# Mutating a minibinder against Protein V2

The starting design is an 85-residue minibinder modelled with its N-terminal loop and first two helices against Protein V2 of Tomato yellow leaf curl Sardinia virus.

Target: MWDPLLNEFPDSVHGLRCMLAIKYLQLVEETYEPNTLGHDLIRDLISVIRARDYAEANRRYTNFNARLEGSSKTELRQPVYQPCCCPHCPRHQASIMDLQAHVSKAADVQNVQKP

Starting design: PLFNLPREVNLRIKRELLRFSVEMFERLVERAKHPSKGERPARRGENFLIEIIRMLAKESGDPDIERMAREAIEEIRRRFRRYRQ

In silico complex, binder last:
Amino acid sequence: MWDPLLNEFPDSVHGLRCMLAIKYLQLVEETYEPNTLGHDLIRDLISVIRARDYAEANRRYTNFNARLEGSSKTELRQPVYQPCCCPHCPRHQASIMDLQAHVSKAADVQNVQKP
Amino acid sequence: PLFNLPREVNLRIKRELLRFSVEMFERLVERAKHPSKGERPARRGENFLIEIIRMLAKESGDPDIERMAREAIEEIRRRFRRYRQ
Repeated sequence: MWDPLLNEFPDSVHGLRCMLAIKYLQLVEETYEPNTLGHDLIRDLISVIRARDYAEANRRYTNFNARLEGSSKTELRQPVYQPCCCPHCPRHQASIMDLQAHVSKAADVQNVQKP
Repeated sequence: PLFNLPREVNLRIKRELLRFSVEMFERLVERAKHPSKGERPARRGENFLIEIIRMLAKESGDPDIERMAREAIEEIRRRFRRYRQ
């Protein structure tokens, strides 16, 4: 029984390359525990390739590798915690700031929108 | 490009990728035996698979994986030659 991934893309070089990339990412995904940032990012990258959005796939791949080379590799294997919307948070947009922290953009604004 | 994985995990992944590459080759051969409307077997696909298999063997440094890679390349070349005649 053939891997069903083999039926998702054509037999062109580009299609073979996509199938190999997805297979590789699936195998790497298995090295991450479920509910970690790294696991979710790899799963999402696979979905972007399946959607044929190759520019976005390349950007996400580059960002993931940059995090692995930086001090963020421990972050990728930490469990993803649901943000707490609680009264001791001064702004009710705390979940948006937490999302920006995961994207890891230096000198980004301290609120949910650009100044 | 290596996701910074331990050596043993990388070797396991490369063995699985090699096995998947052989499955891709078998699909190409099966389609070449039963050509569909207007489609021709992709010679560039054959060469691409040979290059991938060669790369996996070189990066492994494992004699058993290198032997498996040589056998896979020879099988790919033999099968594509046969259907072309």

The binder's F3, in the loop, nestles among target Y24, L25, V28, Y61, F64 and L68. Helix 1 lays I13, L17, F20 and M24 along the target, while helix 2 contributes F48 and I52.

All structures and binding effects here are computed predictions, not measurements. Each round mutates the parent sequence, the best design so far. Residues belong to the binder unless marked as the target's.

## Round 1: E23R+F48V

Problem: Should E23R+F48V be carried forward?

Solution: No; it is predicted to undermine binding. On helix 2, F48 covers target V13, L16, R17 and L20, whereas valine reaches only target V13. On helix 1, R23 replaces an acid near target D3 and hydrogen-bonds to the backbone of target M1. Lost hydrophobic packing is the likelier cost.

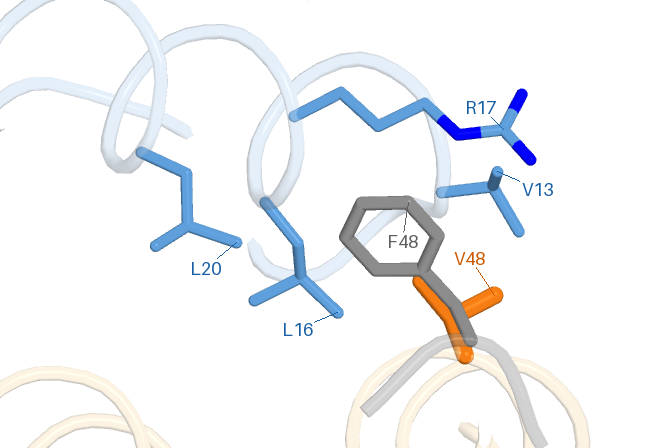
F48V beside target V13, L16, R17 and L20, with the old side chain gray, the new one orange and target residues blue. These views use one predicted model apiece and draw its polar contacts as dashes; a bond that most other predictions lack is treated as absent in the text.

## Round 2: M24I+R27Q+R44P

Problem: What happens to binding in the M24I+R27Q+R44P variant?

Solution: Predicted binding goes down. On helix 1, I24 loses methionine's contacts with target L16, M19 and L20, and Q27 gives up a salt bridge to target D11 while bonding to the backbone of target D3. P44 meets target V13, but proline may strain helix 2. The pose shifts, and any of the three could be responsible.

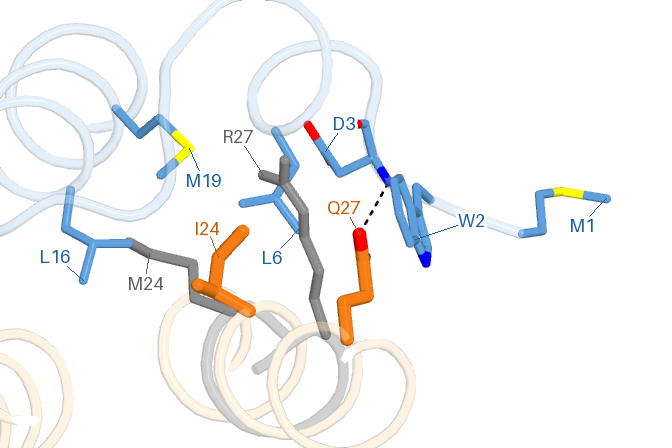
R27Q and M24I near target D3, L6, L16 and M19, with the old binder overlaid on the new pose.

## Round 3: L5Y+L28R

Problem: Does the L5Y+L28R variant bind more tightly than the parent sequence?

Solution: No, modelled binding is essentially unchanged. In the loop, Y5 keeps contact with target T31 and adds hydrogen bonds to target T31 and Q78. On helix 1, R28 adds a salt bridge to target D11. However, the binder moves and F3 leaves target Y24, L25 and V28, perhaps cancelling those gains.

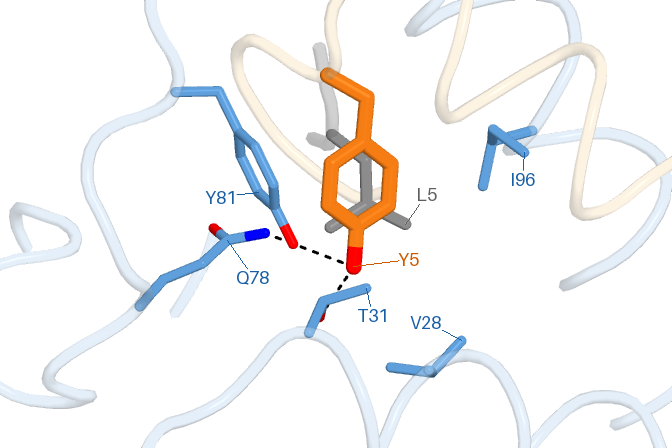
L5Y near target T31, Q78 and Y81, with the old binder overlaid on the new pose.

## Round 4: F3S+E26M+L28K

Problem: Suppose someone swaps in F3S+E26M+L28K. Is that an upgrade?

Solution: No, the prediction is probably a downgrade. Small, polar S3 abandons the hydrophobic patch that F3 fills, a plausible cause. On helix 1, M26 makes no lasting contact, and K28 replaces packing against target D11 with a salt bridge.

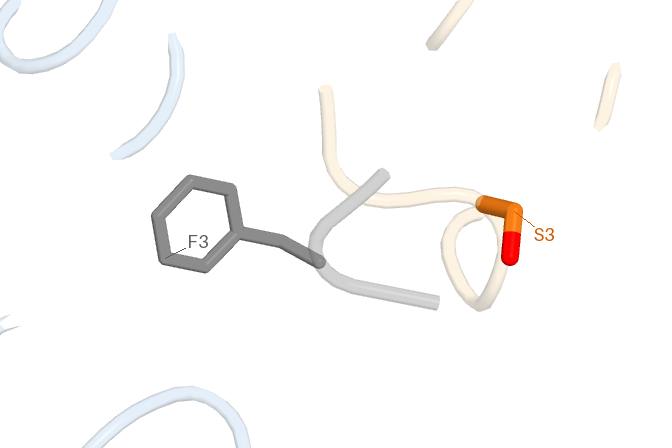
F3S, with the old binder overlaid on the new pose.

## Round 5: E23R+R31L

Problem: How does E23R+R31L look for binding?

Solution: Promising: predicted binding improves, and this becomes the parent sequence. R23 only grazes the target but removes a like charge near target D3. Further along helix 1, L31 trades a salt bridge with target D11 for nonpolar contact with target F9. Either change may help; in round 1, F48V may have masked a benefit from E23R.

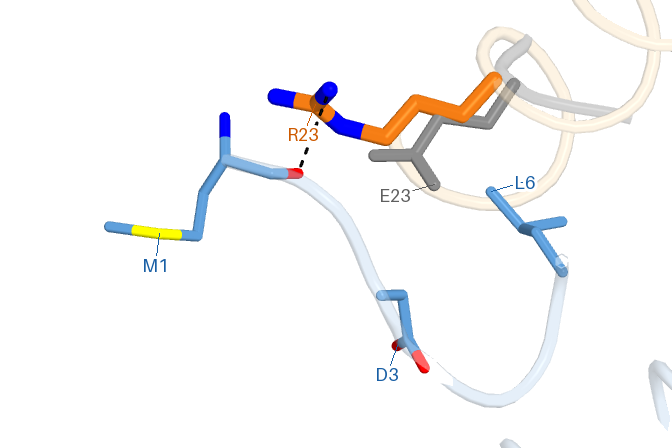
E23R near target M1, D3 and L6.

## Round 6: L2P+F20E+F25G

Problem: Should L2P+F20E+F25G be carried forward?

Solution: Optional; computed binding seems unaffected, and the parent sequence stays. F20 touches target D3, L5, L6, M19 and K23, and glutamate keeps only the last. Loop position 2 moves from target Y24 to Y61 as the pose shifts, while position 25 stays off the interface. A new salt bridge from R27 to target D3 may compensate.

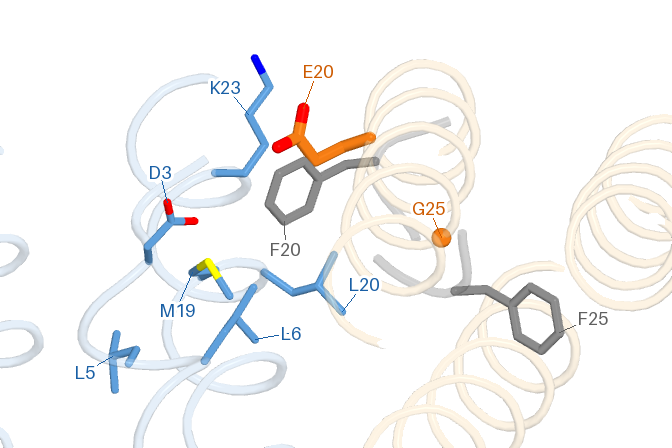
F20E and F25G, shown with target D3, L5, L6, M19, L20 and K23.

## Round 7: F20E+R44E

Problem: What happens to binding in the F20E+R44E variant?

Solution: It is predicted to fall sharply. E20 again keeps only target K23. R44 brushes target V13, whereas E44 lies against target P10. The binder shifts, pulling F3 from target Y61, F64 and L68. Since round 6 tolerates F20E, suspicion falls on R44E, whose charge may be unwelcome near target D11.

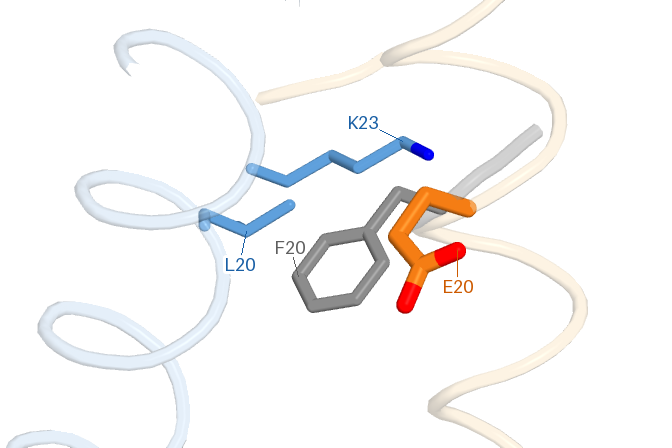
F20E near target L20 and K23, with the old binder overlaid on the new pose.

## Round 8: H34R+I52Q

Problem: Does the H34R+I52Q variant bind more tightly than the parent sequence?

Solution: No, predicted binding is about the same. Position 34, on helix 1, has no stable contact either way. Q52 rests on target L20 as isoleucine does, suggesting that glutamine's methylene groups suffice there.

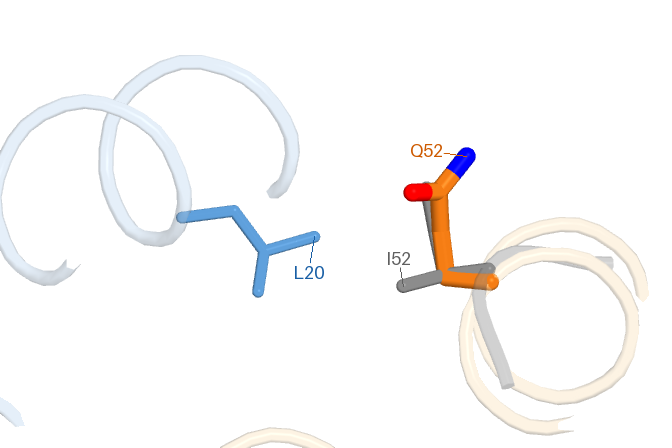
I52Q beside target L20.

## Round 9: P35Y+I52Q

Problem: Suppose someone swaps in P35Y+I52Q. Is that an upgrade?

Solution: No, a predicted downgrade. Neither proline nor tyrosine at loop position 35 holds onto the target here, and Q52 still meets target L20. The contacts do not explain the decline.

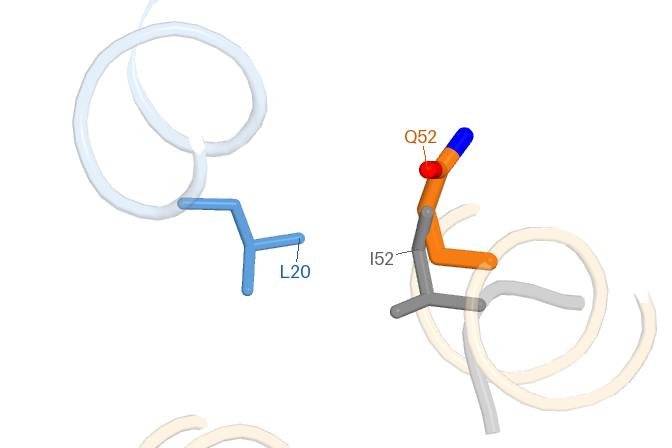
I52Q beside target L20.

## Round 10: L31W+E39Y+R43H

Problem: How does L31W+E39Y+R43H look for binding?

Solution: Poor; modelled binding deteriorates greatly. W31 leaves target F9 to hydrogen-bond with target D11, and M24, R27 and L28 lose target F9 too. On helix 2, positions 39 and 43 shed only glancing contacts. Tryptophan may be too bulky here, though it is not tested alone.

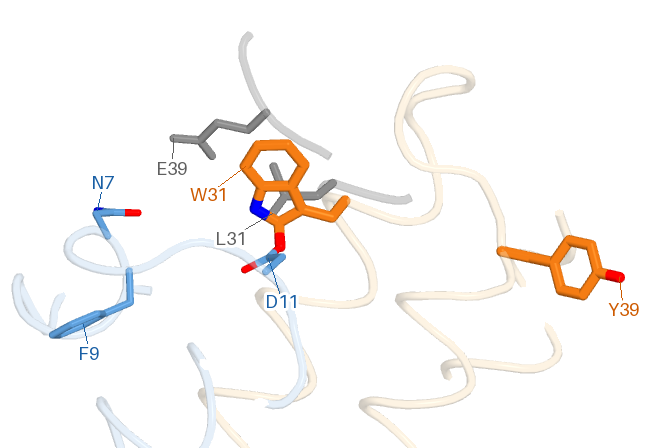
L31W and E39Y near target N7, F9 and D11.

## Round 11: L2P+F20E+I52Q

Problem: Should L2P+F20E+I52Q be carried forward?

Solution: Yes; it is predicted to boost binding slightly, and becomes the parent sequence. P2 only skims target Y24, where leucine packs, and Q52 retains target L20. E20 gives up broad aromatic packing but stays beside target K23, whose charge complements it. L28 gains target L16. These contacts do not clearly account for the improvement.

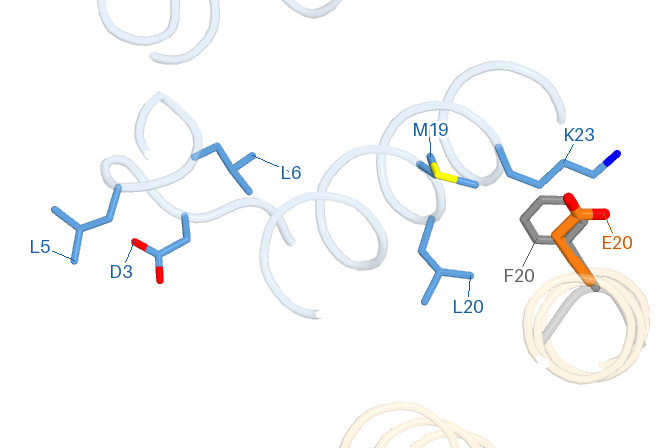
F20E, shown with target D3, L5, L6, M19, L20 and K23.

## Round 12: F25G+P35Y

Problem: What happens to binding in the F25G+P35Y variant?

Solution: Predicted binding edges up, making this the parent sequence. Position 25 remains out of contact, but Y35 now reaches target F9, and L28 and L31 gain target L5. Extra nonpolar packing may help. Y35 makes no such contact in round 9, so its value appears to depend on the surrounding sequence.

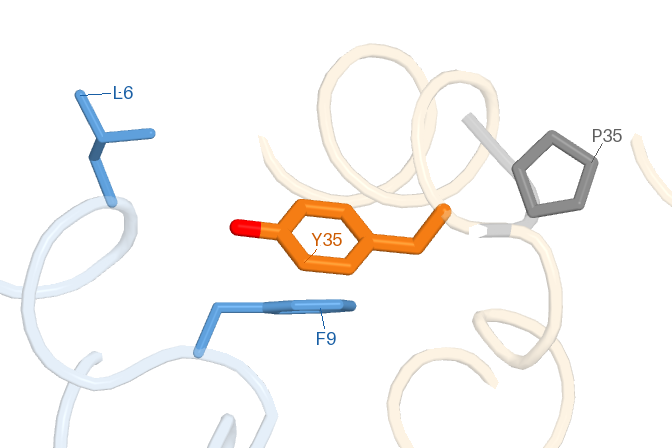
P35Y near target L6 and F9, with the old binder overlaid on the new pose.

## Round 13: F3R+G45W

Problem: Does the F3R+G45W variant bind more tightly than the parent sequence?

Solution: No; predicted binding is far weaker. The binder cannot be placed reliably, so only the old contacts offer clues. Charged arginine seems ill suited to the hydrophobic patch around F3. On helix 2, G45 lies close to target S12 and L16, where tryptophan may not fit.

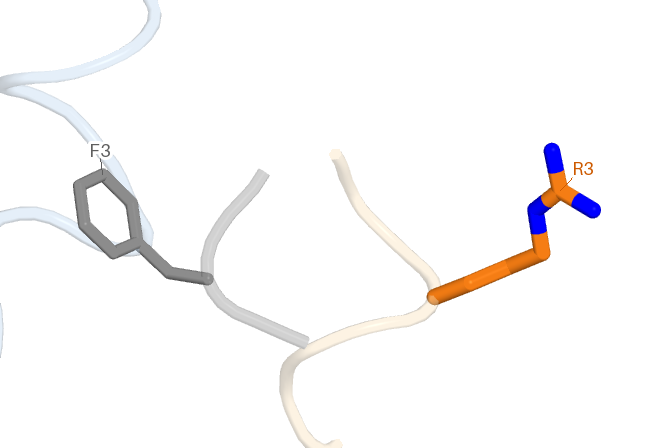
F3R, with the old binder overlaid on the new pose.

## Round 14: E20Y+M24W

Problem: Suppose someone swaps in E20Y+M24W. Is that an upgrade?

Solution: No, the prediction is more of a wash. Y20 keeps target K23 and adds target L20, while W24 exchanges target L20 for L6. L28 and L31 lose target L5, so the larger rings seem merely to redistribute packing.

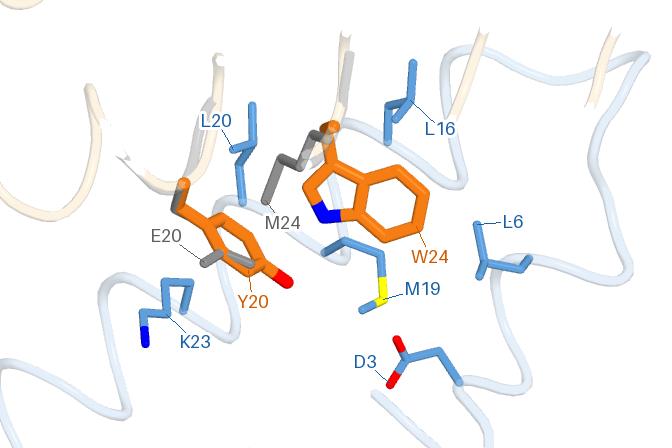
M24W and E20Y near target L6, L16, M19, L20 and K23.

## Round 15: P2L+Y35F+P41N

Problem: How does P2L+Y35F+P41N look for binding?

Solution: Poor; computed binding deteriorates. Y35 and helix 2's P41 both lean on target F9, and neither replacement does, although N41 hydrogen-bonds to target P10 and S12. L2 settles against target Y24, but the pose changes and F3 loses target Y61 and F64. The new polar contacts apparently fail to repay the lost packing.

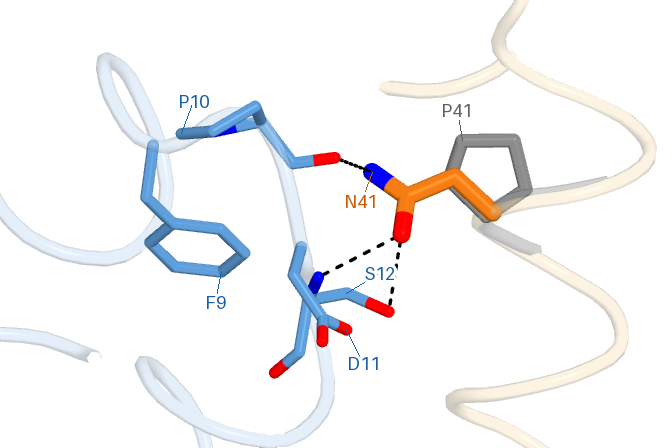
P41N near target F9, P10, D11 and S12, with the old binder overlaid on the new pose.

## The resulting design

The best design is that of round 12, carrying L2P+F20E+E23R+F25G+R31L+P35Y+I52Q. It is predicted to bind far better than the start, with a confidently modelled interface.

Final design: PPFNLPREVNLRIKRELLRESVRMGERLVELAKHYSKGERPARRGENFLIEQIRMLAKESGDPDIERMAREAIEEIRRRFRRYRQ

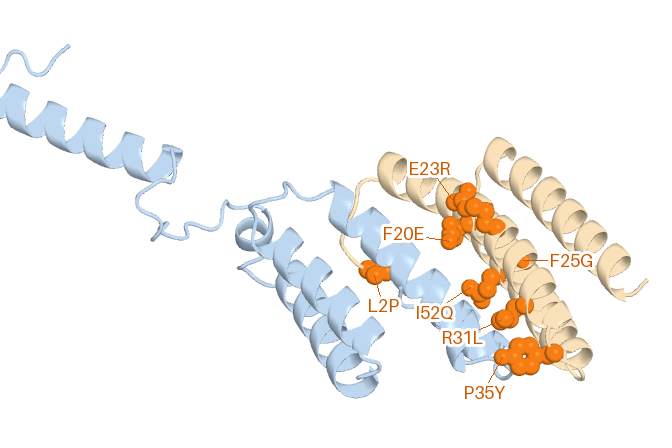
The final complex, with the target pale blue, the binder pale orange and side chains that differ from the start as orange spheres.

## What this target wants

The predictions favor a largely hydrophobic interface. Aromatic F3 fills the patch around target Y24, Y61 and F64, while aliphatic I13 and L17 cover target Y24 and L27. Long or aromatic nonpolar side chains at positions 24 and 48 reach the helix bearing target L16 and L20. L28, L31, Y35 and P41 gather around target F9.

Near target D3, the favored designs carry arginine at positions 23 and 27. Position 20 can accept glutamate or an aromatic ring, and position 52 isoleucine or glutamine, depending on the accompanying mutations.

The predictions argue against polar residues at position 3, a small side chain at 48, tryptophan at 31 or 45, glutamate or proline at 44, and trading packing on target F9 for hydrogen bonds. Each warning is an inference from mutations made in combination.